Substitutions in a minibinder against a bacterial ankyrin repeat protein

The target is a bacterial ankyrin repeat protein, possibly one domain of a longer chain. The site spans helices near its N-terminus and neighbouring loops, with a mixture of hydrophobic, polar and charged side chains.

Target sequence: MAQENPYLLHILIRNLNQDNLEGSLEKIRKLLEKSPNCVNRQDETGNTPLHYLAGLQPHKPGPRITVFASPVKTRRGVHPDDLQNLASELITTHGADPNLKNKTGLLPVDLLSSDSVEFNKILSSPPNSPPRSPISASA

Starting design, a two-helix minibinder of 67 residues: PSEDDLELLATVASNLRDAGDAVADATREVAASGGRSQDDLYYLAAATHNFEILHDDLEMMLERVNQ

The two are predicted to dock like this:
């Protein structure tokens, strides 16, 4: 059954906090089983759910690149390891594409703080594991 | 309305309250700097935008629950 609101996943991601994390993960998984097409849906700003997930981390002052992300002075949030685990699950299990650009030309990885090496690696990989082609690389 | 939708509605409402507190805090910082800190003005604008987004989320969830 398709959801009436195509952006329910975006709302679920935007409203994560540490207190509701386990319940929200369960709702996310149920939604993606019923409506897997929503994982890569782009809203009016071109943001996918991965864009909003990357934007949940605290931000340093800098270029004005985020339309959503919490200011540095807002301290509520999900632990970075849990955000990384969810991003990996969305990509590997649900087919989320980390290479979709929003309307300002930004990838989800572009919305991360510079402090998250592992999260950066997760969001910088191609979808669905890179090809294993050592012959192409060598020759 | 489903229990999952009611739980999400409550979550959005709680997050909106926190976003309102963030706007109030950012406003106090702007007032404390006399409007002279560009960082404080930036954070007030960002907090206000975040509040507007969560308010829209609340409205969507209210519409969904009332179906």
């Amino acid at each position: 059954m398709a959801q009436e609101n195509p952006y329910l996943l975006h709302i679920l991601i935007r409203n994560l906090n540490q207190d509701n994390l386990e319940g929200s993960l369960e709702k996310i998984r149920k939604l993606l089983e019923k409506s897997p097409n929503c994982v890569n849906r782009q809203d009016e700003t071109g943001n996918t759910p991965l864009h909003y997930l990357a934007g949940l981390q605290p931000h340093k002052p800098g270029p004005r690149i985020t339309v959503f992300a919490s200011p540095v002075k807002t301290r509520r949030g999900v632990h970075p390891d849990d955000l990384q685990n969810l991003a990996s699950e969305l990509i590997t299990t649900h087919g989320a594409d980390p290479n979709l650009k929003n309307k300002t030309g930004l990838l989800p990885v572009d919305l991360l703080s510079s402090d998250s090496v592992e999260f950066n690696k997760i969001l910088s990989s191609p979808p669905n594991s890179p090809p294993r082609s050592p012959i192409s690389a060598s020759a | 309305p489903s229990e999952d939708d009611l739980e999400l509605l409550a979550t959005v409402a709680s997050n909106l309250r926190d976003a309102g507190d963030a706007v109030a805090d950012a406003t106090r910082e702007v007032a404390a700097s006399g409007g002279r800190s560009q960082d404080d003005l930036y954070y007030l604008a960002a907090a206000t935008h975040n509040f507007e987004i969560l308010h829209d989320d609340l409205e969507m969830m209210l519409e969904r629950v009332n179906q």

All structures and outcomes here are computed rather than measured, so they may be mistaken. Each round modifies the parent, the best design so far. Residues belong to the binder unless labelled as the target's.

Round 1 tests p.Asp40Pro + p.Asp57Ser in helix 2. Asp40 forms a salt bridge with target Lys73, while Asp57 touches target Ile11, pairs with target Arg14 and hydrogen-bonds to target Asn15. The variant ranks far lower and is dropped. It has no reliable placement on the target. Proline may disturb the helix, and serine lacks the charge to pair with arginine, so either could be responsible.

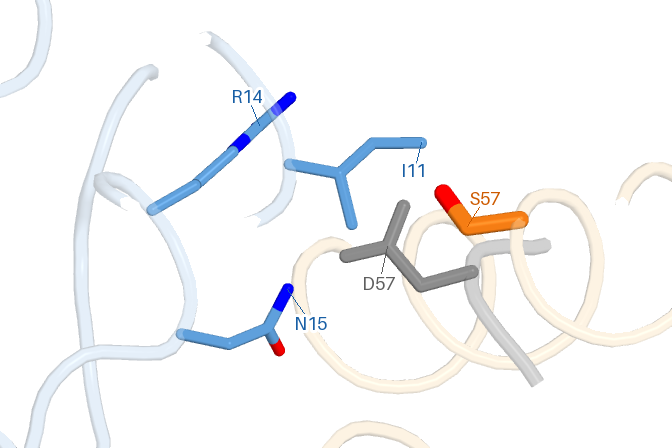
p.Asp57Ser near target Ile11, Arg14 and Asn15, with the old side chain gray, the new one orange and target residues blue. Here and below, any dashes link polar atoms that lie close in one sampled model; only those that persist from model to model count as bonds in the text.

Round 2 combines p.Ser14Arg + p.Ala46Ser + p.His49Gln. Ser14 in helix 1 has no steady partner; in helix 2, Ala46 grazes target Pro71 and His49 hydrogen-bonds to the backbone of target Val67. This design ranks higher and becomes the parent. Arg14 makes no lasting contact, Ser46 brushes target Ile65 and Ala69, and Gln49 just reaches target Val67. These contacts do not explain the gain.

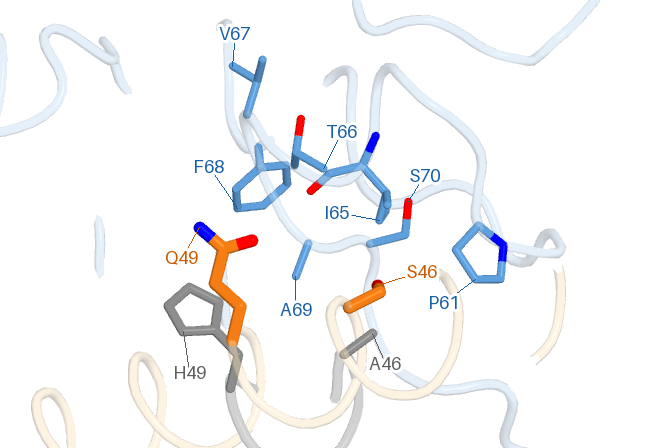
p.His49Gln + p.Ala46Ser beside target Ile65, Val67, Phe68 and Ala69.

In round 3, p.Leu8Gln + p.Ile53Thr replaces a helix 1 leucine resting on target Ile11 and Leu12, and a helix 2 isoleucine lying against target Arg14. The result ranks far lower, so the parent stays. No dependable complex emerges. A polar amide probably suits the leucine's hydrophobic patch poorly, although this round alone cannot separate the substitutions.

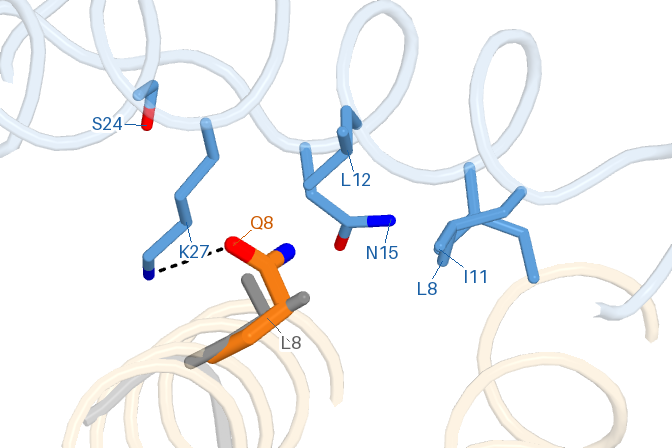
p.Leu8Gln with target Leu8, Ile11 and Leu12.

Round 4 tries p.Leu8Phe + p.Asp57Leu, changing that same leucine and the aspartate that engages target Ile11, Arg14 and Asn15. Ranking far lower, the pair is discarded. Its position on the target is uncertain. The aromatic ring may be too bulky for the patch, and leucine at 57 can supply neither the salt bridge nor the side-chain hydrogen bond.

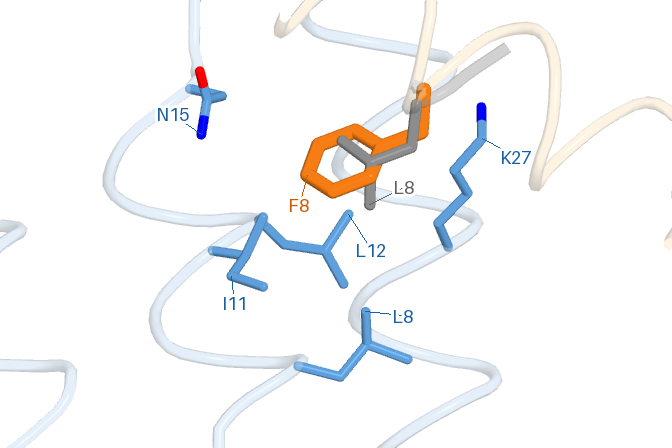
p.Leu8Phe laid onto the parent's pose, near target Leu8, Ile11 and Leu12.

Round 5 introduces p.Glu7Tyr + p.Met60Tyr. Glu7 in helix 1 forms a salt bridge with target Lys27, and Met60 in helix 2 lies against target Asn5 and Ile11. The design ranks far lower than the parent, which is kept. New contacts cannot be read with confidence. Losing the charge opposite the lysine is a plausible cost, though the added bulk at either position might contribute.

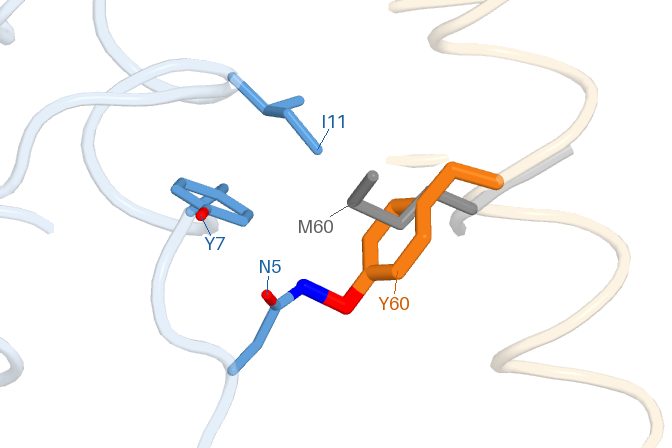
p.Met60Tyr among target Asn5, Tyr7 and Ile11.

Round 6 makes p.Thr11Ile + p.Ile53Thr. Thr11 in helix 1 hydrogen-bonds to target Asn20, and Ile53 leans on target Arg14. The pair ranks higher and is carried forward. In a shifted pose, Ile11 fits against target Asn15 and Asn20, while Thr53 keeps the arginine contact. Fuller packing at 11 may outweigh the lost hydrogen bond, but the credit belongs to the pair. Since Thr53 is tolerated here, Gln8 looks the likelier problem in round 3.

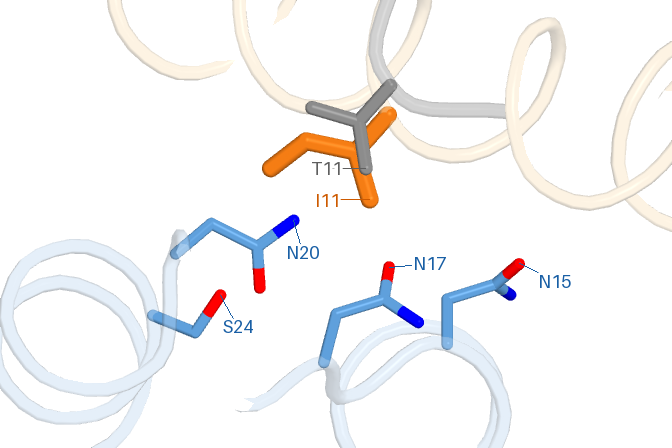
p.Thr11Ile beside target Asn15, Asn17, Asn20 and Ser24.

Round 7 pairs p.Asn15Arg + p.Met60Tyr. The binder's Asn15, in helix 1, hydrogen-bonds to target Asn17 and to the side chain and backbone of target Asn15; Met60 touches target Asn5 and Ile11. This variant ranks far lower and is set aside. The model gives no trustworthy arrangement. Arginine is probably too long to reproduce the amide's bonding, and its side chain cannot accept hydrogen bonds.

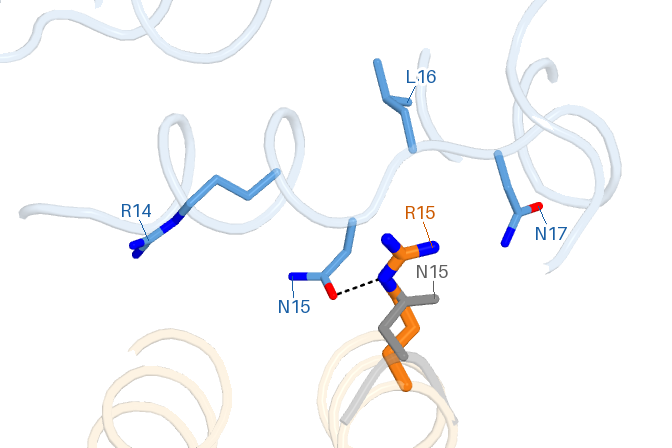
p.Asn15Arg with target Arg14, Asn15, Leu16 and Asn17.

In round 8, p.Asp25Glu + p.Glu29Arg alters helix 1 positions with no steady target contact in the parent. It ranks lower and is not kept. Neither new side chain finds a partner, but the binder moves and its Arg64 loses a salt bridge with target Glu4. That loss may outweigh any relief from Arg17 moving away from the similarly charged target Arg76.

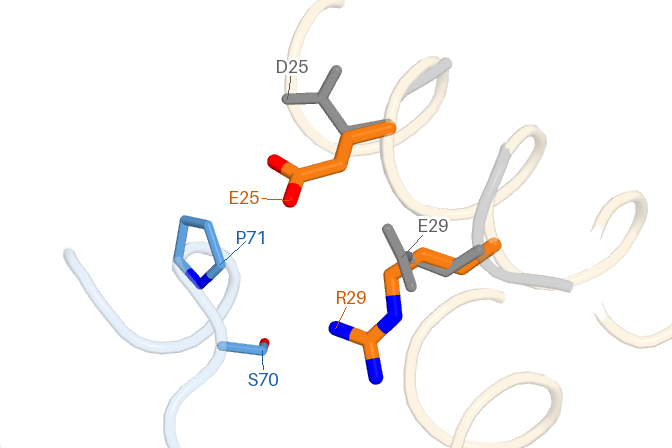
p.Asp25Glu + p.Glu29Arg with target Ser70 and Pro71, the old binder laid onto the new pose.

Round 9 tests p.Asp25Tyr + p.Leu54Ile. Asp25 has no regular partner, and Leu54 in helix 2 skims target Asn15. The variant ranks lower, leaving the parent in place. Tyr25 meets target Ile65, and Ile54 lightly touches target Arg14 and Asn15. As the pose changes, binder Arg14 leaves target Arg76, and binder Asn15 gains packing against target Asn15 but loses its hydrogen bond to target Asn17. The added packing apparently fails to repay the disruption.

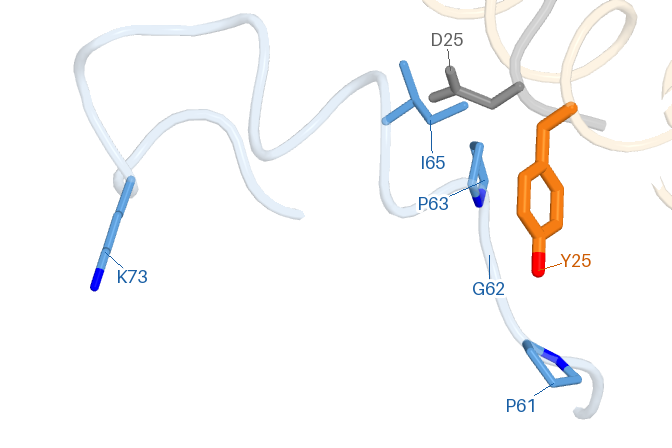
p.Asp25Tyr near target Pro61, Pro63, Ile65 and Lys73.

Round 10 applies p.Asn50Thr + p.Asp56Lys + p.Met60Tyr to helix 2. Of the old residues, only Met60 has steady contacts, with target Asn5 and Ile11. The design ranks about level with the parent, which is retained. Thr50 touches target Phe68 and hydrogen-bonds to the backbone of target Ala69, Lys56 stays free, and Tyr60 keeps methionine's partners while hydrogen-bonding to target Asn5. A shift brings Asp18 and Ala19 onto target Pro71 and Tyr42 onto target Arg64, but breaks links to target Lys30, Asp19 and Asn17, so gains and losses may cancel. Tyr60 can evidently fit, which points toward its companion substitutions in rounds 5 and 7.

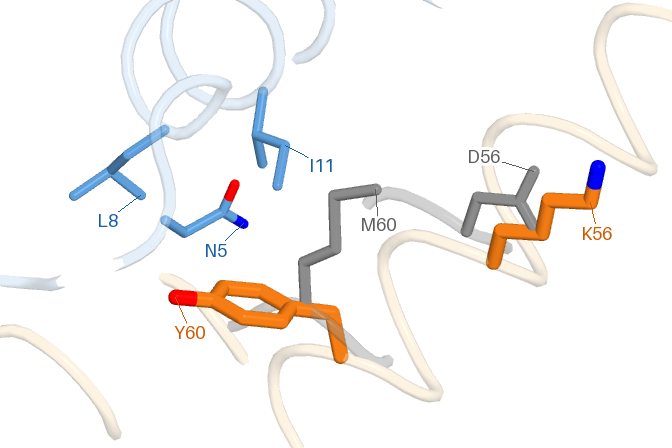
p.Met60Tyr + p.Asp56Lys with target Asn5, Leu8 and Ile11.

Round 11 makes p.Asp4Glu + p.Ile11Ala in helix 1. Asp4 rests on target Lys27 and pairs with target Lys30; Ile11 covers target Asn15 and Asn20. The combination ranks far lower and is dropped. Glu4 still touches target Lys27, adding a backbone hydrogen bond, but loses the salt bridge, while Ala11 scarcely reaches its neighbours. The binder shifts, parting Arg14 from target Asp19 and breaking some of Asn15's hydrogen bonds. Both the longer acid and the smaller hydrophobic group may loosen the fit.

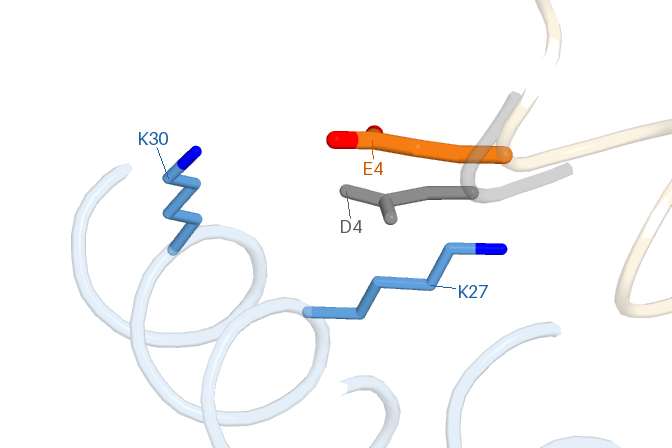
p.Asp4Glu beside target Lys27 and Lys30.

Round 12 tries p.Tyr43Glu + p.Asn50Thr in helix 2, where Tyr43 grazes target Lys60 and Asn50 lacks a steady partner. Ranking higher, this design becomes the parent. The pose adjusts, with Glu43 forming a salt bridge to target Arg64, and Thr50 settling against target Phe68 and Pro71 while hydrogen-bonding to the backbone of target Ala69. Asp18 and Ala19 also reach target Pro71, Tyr42 bonds to the backbone of target Arg64, and Arg17 draws away from target Arg76. A fuller hold on this loop probably explains the gain, although round 10 shows that Thr50 does not guarantee one.

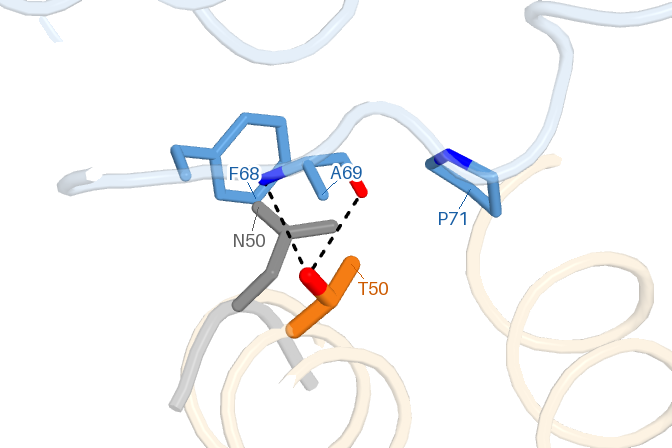
p.Asn50Thr with target Phe68, Ala69 and Pro71.

In round 13, p.Leu8Lys + p.Glu43Asn changes the leucine on target Ile11 and Leu12 and the glutamate paired with target Arg64. It ranks far lower, and the parent stands. No convincing pose is found. The likely costs are a charge placed on a hydrophobic patch and a neutral amide replacing a salt-bridge partner.

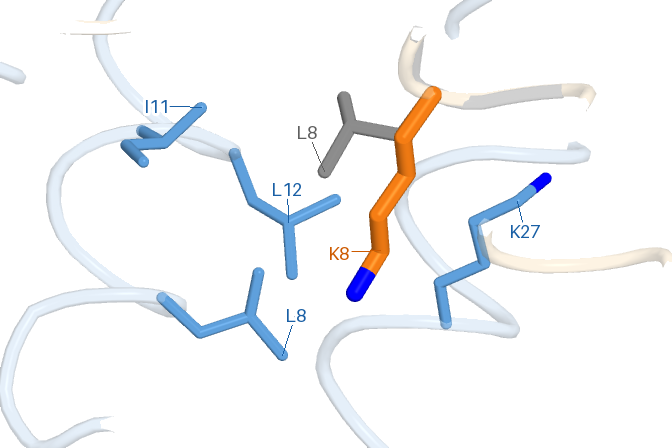
p.Leu8Lys laid onto the parent's pose, near target Leu8, Ile11, Leu12 and Lys27.

Round 14 tests p.Ile11Thr + p.Gln38Glu. Ile11 lies against target Asn15 and Asn20, whereas Gln38 in helix 2 has no stable contact. The variant ranks far lower and is discarded. Thr11 only brushes those asparagines, and Glu38 remains unpartnered. Asp18 and Ala19 leave target Pro71, and Asp18 loses its salt bridge with target Arg76. Together with rounds 6 and 11, this suggests that isoleucine's bulk helps seat helix 1, though an effect of the added charge is possible.

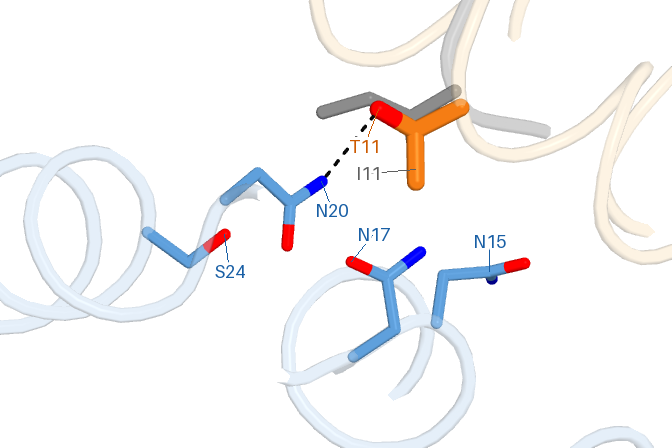
p.Ile11Thr among target Asn15, Asn17, Asn20 and Ser24.

Round 15 introduces p.Asp18Gly + p.Tyr42Arg. Asp18 in helix 1 touches target Pro71 and pairs with target Arg76; Tyr42 in helix 2 lies along target Arg64 and bonds to its backbone. The parent is kept, as the pair ranks far lower. Gly18 hardly reaches the proline and Arg42 has no steady partner, while Thr50 loses target Pro71 and Met61 loses target Ile11. Glycine removes a charge and may loosen the helix, and the new arginine may be repelled by the target's.

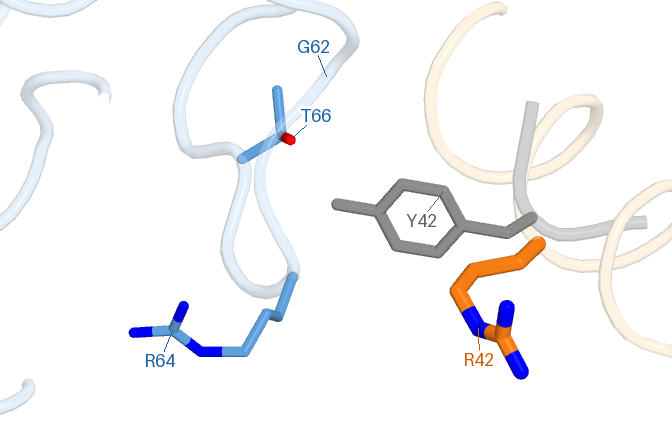
p.Tyr42Arg near target Gly62, Arg64 and Thr66.

Round 16 combines p.Val12Tyr + p.Thr50Trp. Val12 in helix 1 touches target Asn15, and Thr50 engages target Phe68, Ala69 and Pro71. This design ranks far lower and goes no further. Its placement is too uncertain to assign contacts. Large rings replace compact side chains at both positions, so crowding is a reasonable guess.

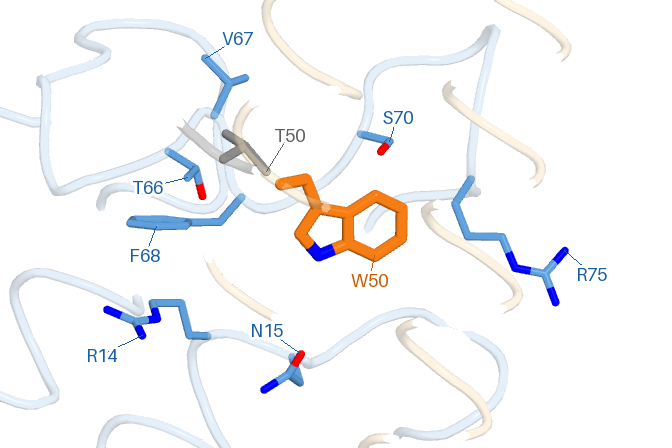
p.Thr50Trp with target Arg14, Asn15, Val67 and Phe68.

Round 17 makes p.Thr53Met + p.Arg64Ile in helix 2. Thr53 sits against target Arg14 and Phe68, and binder Arg64 pairs with target Glu4. The result ranks lower, so the parent remains. Met53 keeps only the arginine contact, and Ile64 touches target Asn5 in place of the salt bridge. Binder Asn15 gains a hydrogen bond to target Arg76, but Ala19 and Tyr42 release the target loop. The lost charge pair and loop contacts probably outweigh the additions.

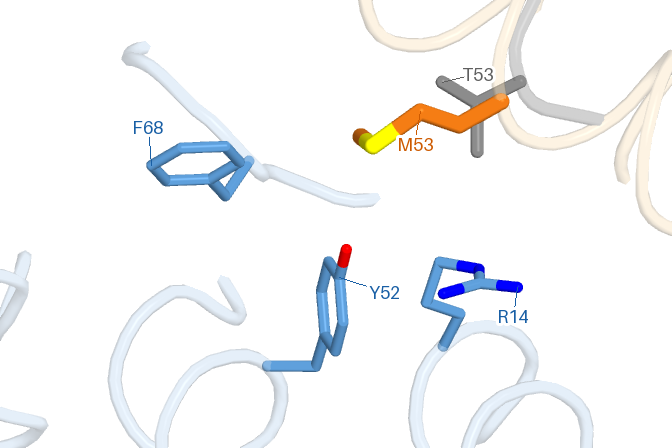
p.Thr53Met beside target Arg14, Tyr52 and Phe68.

Round 18 tests p.Asp18Ser + p.Leu54Pro. Asp18 engages target Pro71 and Arg76, while Leu54 now rests on target Phe68 and Pro71. The variant ranks far lower and is dropped. It yields no reliable complex. Serine cannot keep the salt bridge, and proline may distort helix 2 where it meets the loop.

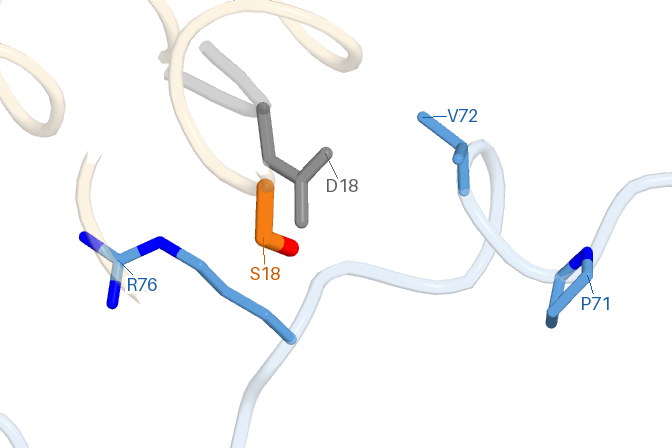
p.Asp18Ser with target Pro71, Val72 and Arg76.

The best design overall comes from round 12 and carries p.Thr11Ile + p.Ser14Arg + p.Tyr43Glu + p.Ala46Ser + p.His49Gln + p.Asn50Thr + p.Ile53Thr. It ranks far higher than the start, and its interface is predicted with confidence.

Final sequence: PSEDDLELLAIVARNLRDAGDAVADATREVAASGGRSQDDLYELASATQTFETLHDDLEMMLERVNQ

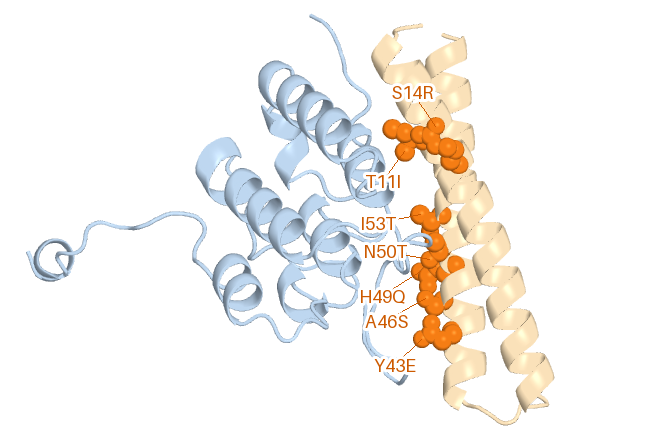
The whole final complex, with the target pale blue, the binder pale orange and side chains that differ from the start as orange spheres.

On helix 1, the predictions favor leucine at 8 against target Ile11 and Leu12, isoleucine at 11 and compact valine at 12 beside target Asn15, and asparagine at 15 to hydrogen-bond with target Asn15 and Asn17. Acids at 4, 7 and 18 complement target Lys30, Lys27 and Arg76, respectively, and alanine at 19 fits against target Pro71.

On helix 2, they favor tyrosine at 42 and glutamate at 43 around target Arg64, with threonines at 50 and 53 and leucine at 54 against target Phe68. Aspartate at 57 meets target Arg14 and Asn15, methionines at 60 and 61 cover target Ile11, and arginine at 64 pairs with target Glu4.

The predictions disfavor polar or aromatic replacements at 8, smaller residues at 11, large side chains at 12, 15 or 50, arginine at 42, prolines in helix 2, and removal of the interface's salt bridges. Because every round changes several residues together, these preferences for individual positions remain inferences.